Scientist: The target is Toxin co-regulated pilus biosynthesis protein Q C-terminal domain-containing protein, from Gammaproteobacteria.

Target sequence: MNRSVALGLTLIGVLCGANTAMAVQDSAQAAELESVRQELIDAKAAIEEARQIAEQIVLDAQKQANQINQSSVVNDSPVDLSPIEIQRGQVAVEIAAGTVEEIATAIMPNDWRIMVDVNNKEILQKRFQYVSTKSRDQALRDLLSPIGLKHQYFFDLKDEQGTKKPLLVISQR

Starting minibinder: SDRDFDLGRELLSKIRPFLNEEDKQEYYRLIYSNYEEFKKLMEELSKKYGDEVEEAFLEYEILRNQ

This is the structural model for those sequences.
């Protein structure tokens, strides 16, 4: 039984059993119950404020991650770029320590999904220093070829809602 | 979502040894784009490659529907 139900039962008992016979103790007990009630209200408000702050921190972190990706990519992804324009488009990427997935995400336009289909978890978790101002396709080759990986593009995919969501797959050579 | 990607990655990791390249290409095309066609693909792959693929897909469906 939660604390709210137990507190409600206690308050009913106090109102029914003690109101007329214990005026002095009733006043002291009422002050203590009100103090406890106020402490619970304050605690609930503090918890709700902390939850809202945590939610805002998550939203700000997501916004900052999006902004970092945009600042790391000189060339934004216009809506109607052809496959060749995406592949040959130059992108500026500078990452001090990133996984293959993080670096590939920074190379690709924001609307691209990245799937890393590699069995070797050590490769997936390893972090690399990466700097490139080359085309996207060359940047991906430079990242992946030395570690025995390849990439392929799926330009015309959509998600379940019909929104354009192209996919990059990274896999073993 | 990240969970959907993780489930698809786990399913593929279990069935990858059985798939040829053409099967993998259809897998990639369908798993995040069209569940009904993906389900048909997985039924075909289960018939083609047998119980290990069928069991992996069943596990995927159970987890996906949670």
């Amino acid at each position: 039984m939660n604390r709210s139900v137990a507190l409600g039962l206690t308050l009913i008992g106090v109102l029914c059993g003690a109101n007329t016979a214990m005026a002095v103790q009733d006043s002291a007990q009422a002050a203590e119950l009100e103090s406890v009630r106020q402490e619970l209200i304050d605690a609930k408000a503090a918890i709700e404020e902390a939850r809202q702050i945590a939610e805002q921190i998550v939203l700000d972190a997501q916004k900052q991650a999006n902004q970092i990706n945009q600042s790391s990519v000189v060339n934004d992804s216009p809506v109607d770029l052809s496959p060749i324009e995406i592949q040959r488009g130059q992108v500026a990427v500078e990452i001090a320590a990133g996984t293959v997935e993080e670096i590939a995400t920074a190379i690709m336009p924001n609307d691209w999904r990245i799937m890393v289909d590699v069995n070797n978890k050590e490769i997936l978790q390893k972090r690399f220093q990466y700097v490139s101002t080359k085309s996207r396709d060359q940047a991906l080759r430079d990242l992946l070829s030395p570690i025995g990986l390849k990439h392929q593009y799926f330009f015309d995919l959509k998600d379940e809602q019909g929104t354009k969501k192209p996919l990059l797959v990274i896999s073993q050579r | 979502s990240d969970r959907d990607f993780d489930l698809g990655r786990e399913l593929l990791s279990k069935i990858r040894p059985f798939l040829n390249e053409e099967d993998k290409q259809e897998y990639y095309r369908l798993i995040y784009s069209n569940y009904e066609e993906f389900k048909k693909l997985m039924e075909e792959l289960s018939k083609k490659y047998g119980d290990e693929v069928e069991e992996a897909f069943l596990e995927y469906e159970i987890l996906r529907n949670q």

Colleague: All structures and binding effects here are computed predictions, not laboratory measurements.

Scientist: Binder F5, in helix 1, rests against target R113 and I114. What does F5W do?

Colleague: Predicted binding is essentially unchanged, so the starting design remains the incumbent. Tryptophan also reaches target M115 and L167, but the extra contact brings no evident benefit.

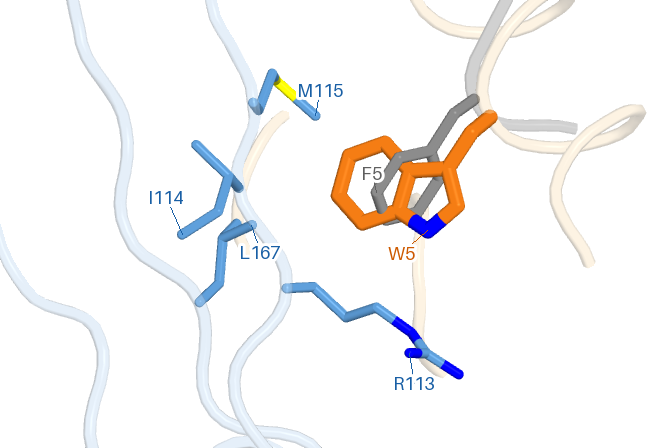
F5W beside target R113, I114, M115 and L167, with the old side chain gray, the new one orange and target residues blue. Each close-up shows one of several predicted models, with close polar atoms joined by dashes; the text follows the consensus of the predictions, so the two can differ.

Scientist: In helix 2, binder Y28 lies against target M115, F154 and V169 and hydrogen-bonds to D117, while binder R29 touches F154. What about Y28E/R29V?

Colleague: The predicted effect is strongly negative, and no reliable bound arrangement emerges. Placing a carboxylate against hydrophobic residues may be costly, but the two substitutions cannot be judged separately.

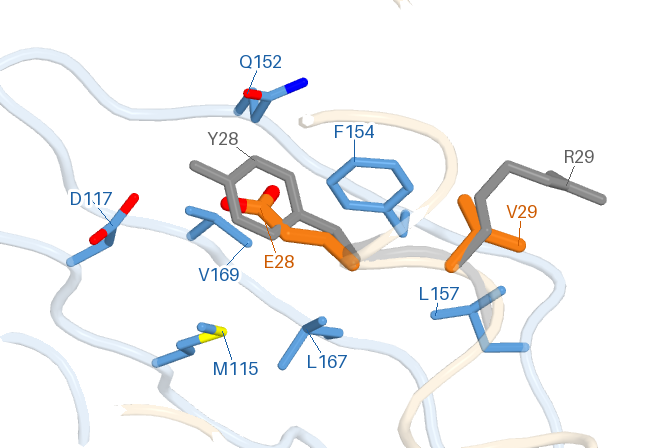
Y28E/R29V laid onto the earlier design's pose, near target M115, D117, F154 and V169.

Scientist: Binder D4 has no lasting target contact. Its loop residue Y32 touches target M115 and hydrogen-bonds through its backbone to R113. How does D4E/Y32E fare?

Colleague: It comes out ahead in the prediction and becomes the incumbent. E4 stays unengaged, while binder E32 and D2 form salt bridges with target R113. Binder R9 gains contact with target M115, and binder R16 bonds to target V118's backbone, though binder S33 loses its bond to target K158. Charge pairing plausibly helps, but neither substitution is isolated.

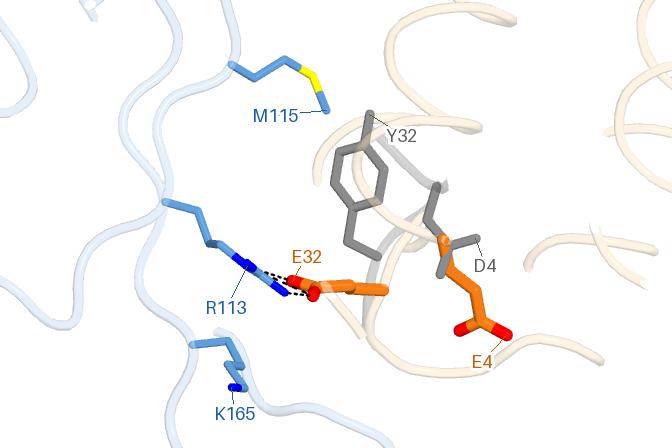
D4E/Y32E with target R113, M115 and K165.

Scientist: Binder R9, in helix 1, now pairs with target E101 and leans on M115. What happens with R9K?

Colleague: Predicted binding is much stronger, and K9 is carried forward. Lysine keeps both the salt bridge and the packing, so the contacts do not explain the gain.

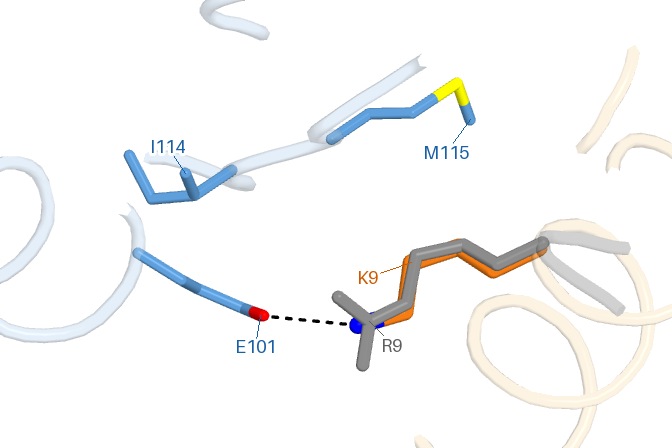
R9K with target E101, I114 and M115.

Scientist: Binder K24, in helix 2, only grazes target D117. And K24N?

Colleague: That is predicted to weaken binding, although asparagine hydrogen-bonds to D117. Perhaps a positive charge near that aspartate is worth more than the new bond.

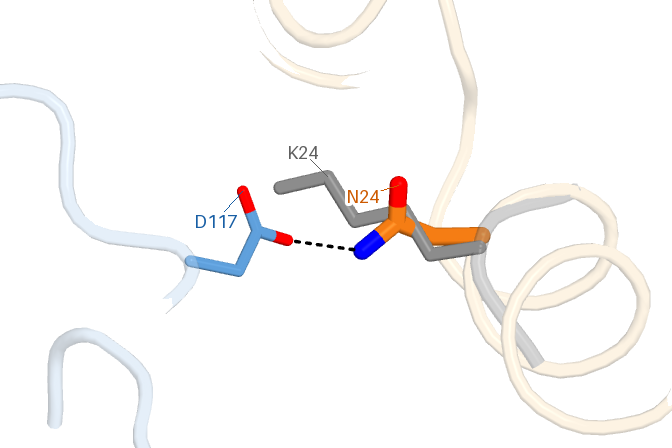
K24N beside target D117.

Scientist: Binder R29 lies along target F154 and L157. What does R29F give?

Colleague: This mutant falls far behind in the prediction. Phenylalanine retains L157 but loses F154. Arginine's long, flexible chain may follow this surface in a way a rigid ring cannot.

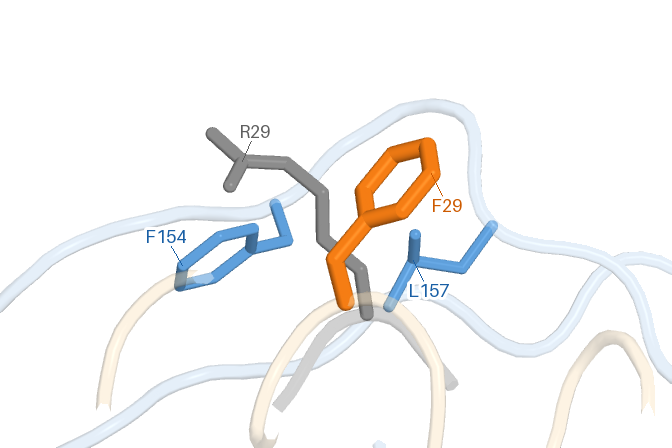
R29F with target F154 and L157.

Scientist: In helix 1, binder R16 presses against target D117, forms a salt bridge with it and hydrogen-bonds to N119. What about R16S?

Colleague: It is predicted to boost binding, and S16 joins the incumbent. Serine simply hydrogen-bonds to D117. A short side chain has less freedom to lose on binding, which might outweigh the lost contacts.

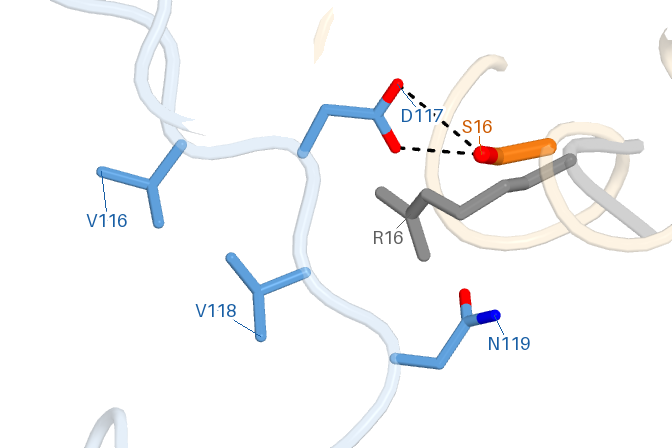
R16S with target V116, D117, V118 and N119.

Scientist: Binder E32 has its salt bridge to target R113. How does E32L compare?

Colleague: Predicted binding is weaker. Leucine touches R113 but cannot pair with its charge, which is the likely cost. The backbone of binder S1 also loses a hydrogen bond to that arginine.

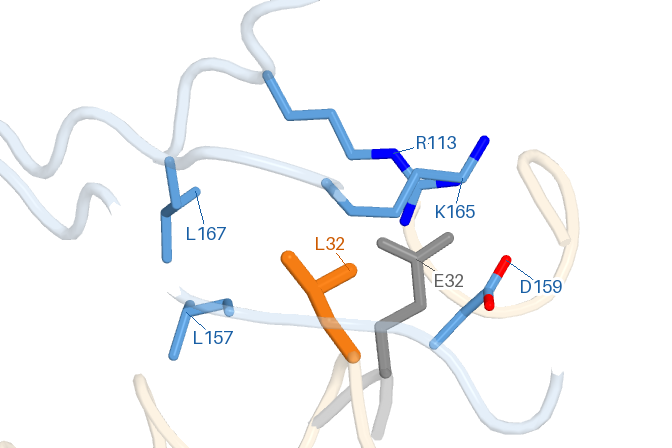
E32L with target R113, L157, D159, K165 and L167.

Scientist: Binder Q25, in helix 2, hydrogen-bonds to target Q152. What follows from Q25W?

Colleague: The predicted effect is negative. Tryptophan settles against target Q152 and F154 without the hydrogen bond, and binder R29 loses F154. The bulky ring may displace a useful neighbor.

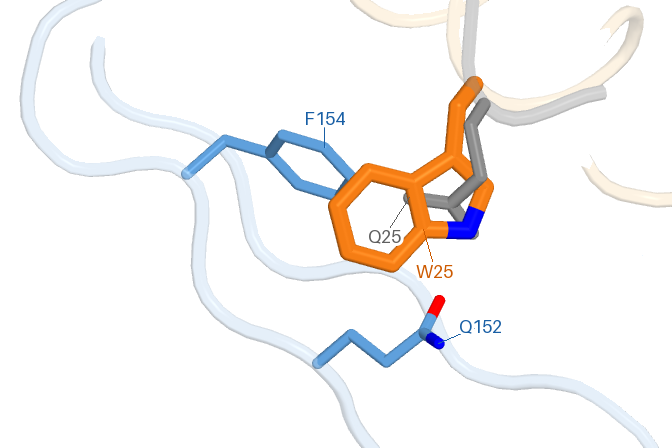
Q25W with target Q152 and F154.

Scientist: In helix 1, binder L12 sits against target M115 and D117, and binder S16 bonds to that same aspartate. What does L12D/S16A do?

Colleague: It is predicted to diminish binding sharply, leaving no dependable placement on the target. Binder D12 could repel target D117, and alanine lacks serine's hydroxyl. Either or both could be responsible.

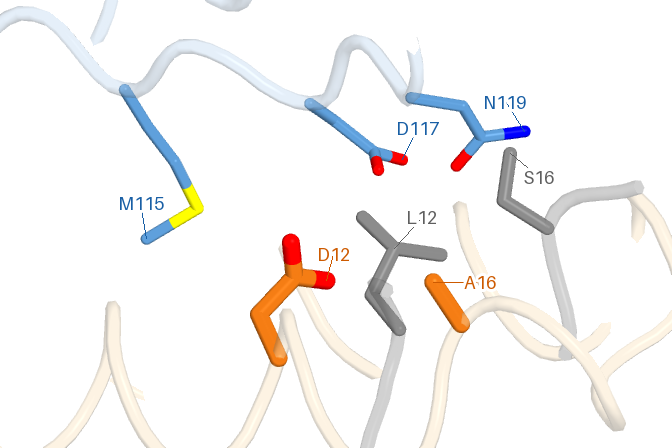
L12D/S16A with target M115, D117 and N119.

Scientist: Back at binder K24, with its glancing contact to target D117, what about K24R?

Colleague: It comes out about level in the prediction, so K24 stays. Arginine also just brushes D117. Together with K24N, this suggests that charge matters more here than exact shape.

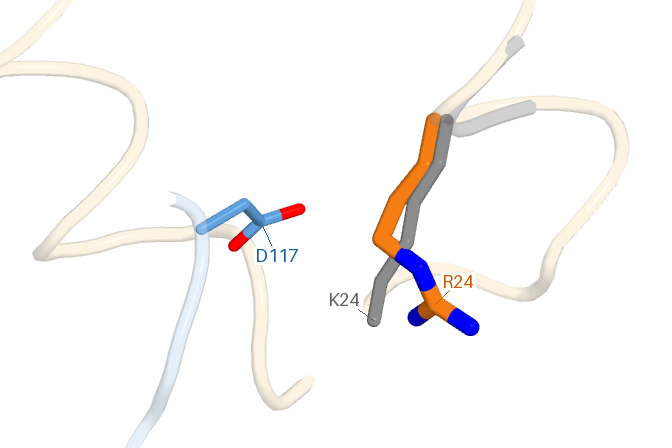
K24R beside target D117.

Scientist: Binder Y28 contacts target M115, F154, V169 and D117, with a hydrogen bond to the aspartate. How does Y28H fare?

Colleague: Predicted binding is far weaker. Histidine keeps the hydrophobic partners and adds target L167, but loses D117 entirely. Binder S33 also loses its backbone bond with target E160. Tyrosine probably suits this site because its ring covers the hydrophobic patch while its hydroxyl reaches the aspartate.

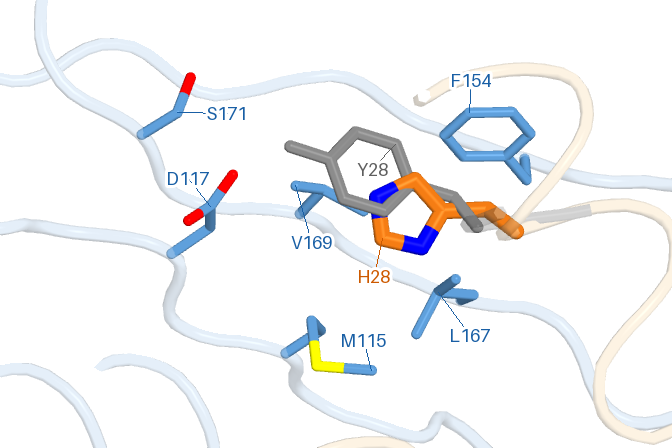
Y28H with target M115, D117, F154, L167 and V169.

Scientist: In the incumbent, F5 nestles against target R113, I114, M115 and L167. What happens with F5H?

Colleague: The mutant comes out behind in the prediction. Histidine trades that packing for a hydrogen bond to target I114's backbone. Binder S33 gains a bond to target K158, while binder S1 loses its bond to target R113. The new polar contacts apparently cannot replace a hydrophobic ring.

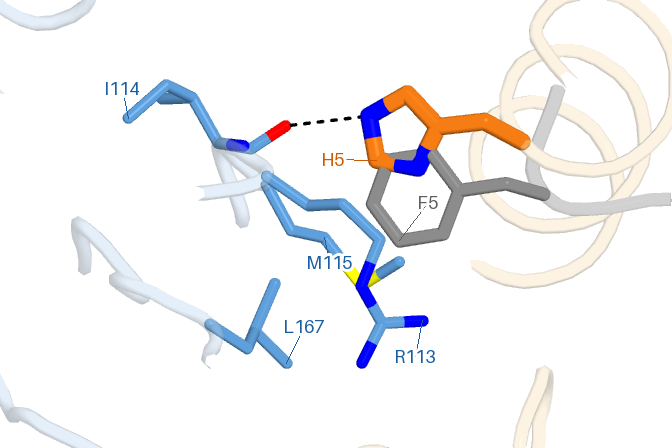
F5H with target R113, I114, M115 and L167.

Scientist: Binder P17, in helix 1, scarcely reaches target N119, and binder S33, in the loop, shares a backbone hydrogen bond with target E160. And P17D/S33T?

Colleague: The predicted effect is roughly neutral, and the incumbent stands. D17 hydrogen-bonds to target N119, while T33 keeps the E160 bond and adds one to target K158's backbone. Such bonds may do little more than replace those made with water.

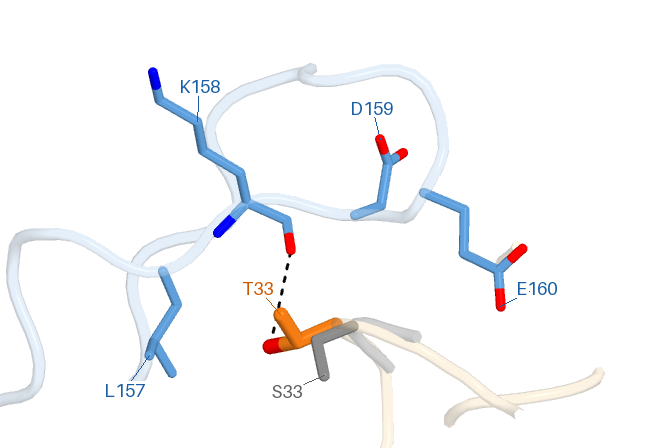
S33T with target L157, K158, D159 and E160.

Scientist: What if binder E32, still paired with target R113, becomes aromatic through E32F?

Colleague: That is predicted to diminish binding. Phenylalanine lies on target M115, which binder F5 and K9 no longer touch. The salt bridges from binder positions 2 and 32 to target R113 disappear, though binder S33 gains a bond to target K158. As with leucine, hydrophobic contact seems a poor exchange for the charge.

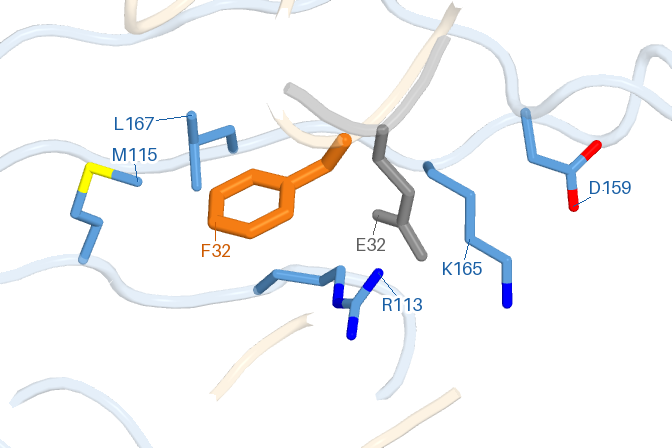
E32F with target R113, M115, D159, K165 and L167.

Scientist: F5G removes the binder ring that covers target R113, I114, M115 and L167. What is the result?

Colleague: It is predicted to weaken binding greatly. Glycine makes no stable contact, binder S1 and D2 lose their bonds to target R113, and binder K9 leaves target M115. New contacts from binder E32 to target R113 and binder S33 to target K158 do not compensate. The ring probably steadies its neighbors, a role that tryptophan can fill and histidine only partly can.

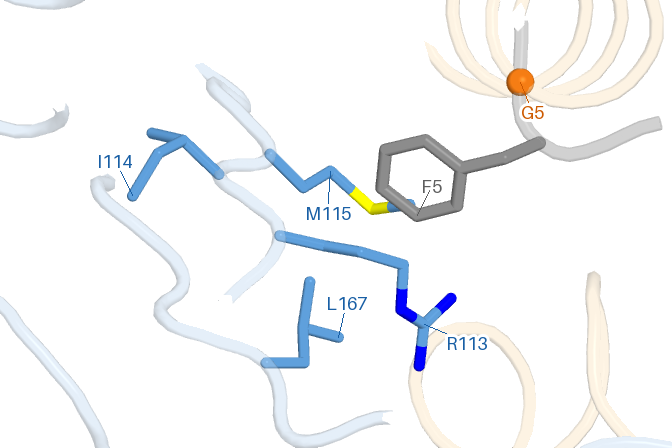
F5G with target R113, I114, M115 and L167.

Scientist: Which design is best overall?

Colleague: The one carrying D4E/R9K/R16S/Y32E. Its predicted binding is much stronger than the starting design's, and its interface is modelled with confidence.

Final sequence: SDREFDLGKELLSKISPFLNEEDKQEYYRLIESNYEEFKKLMEELSKKYGDEVEEAFLEYEILRNQ

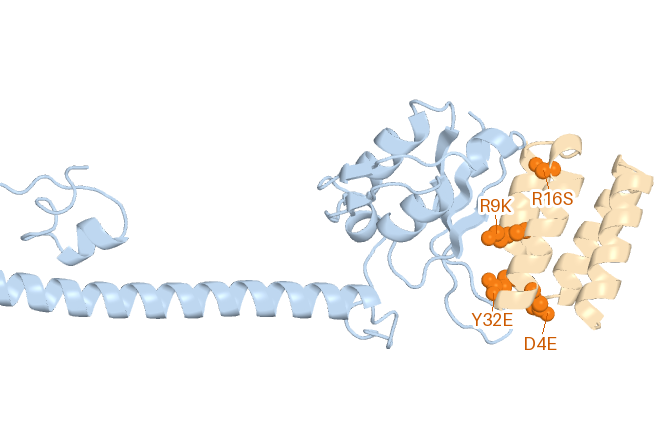
The final complex, with the target pale blue, the binder pale orange and the side chains of D4E/R9K/R16S/Y32E as orange spheres.

Scientist: What does this target want from a binder?

Colleague: The predictions favor hydrophobic cover over the target's strands around M115 and F154. On the binder, that means a large, mostly nonpolar aromatic at 5, leucine at 12, tyrosine at 28 to reach target D117 as well, and arginine at 29 along target F154 and L157.

Around that core, they favor matched polar partners: binder D2 and E32 for target R113, binder K9 for target E101, binder S16 for target D117 and binder Q25 for target Q152, plus a positive charge at binder position 24. The backbones of binder S33 and Y35 hold target E160.

They disfavor shrinking the rings at binder positions 5 and 28, putting bulky aromatics at 25 or 29, and making 32 hydrophobic. Acids at 12 or 28 are suspect too, though they appear only in double mutants. An added contact or hydrogen bond does not by itself mean stronger predicted binding.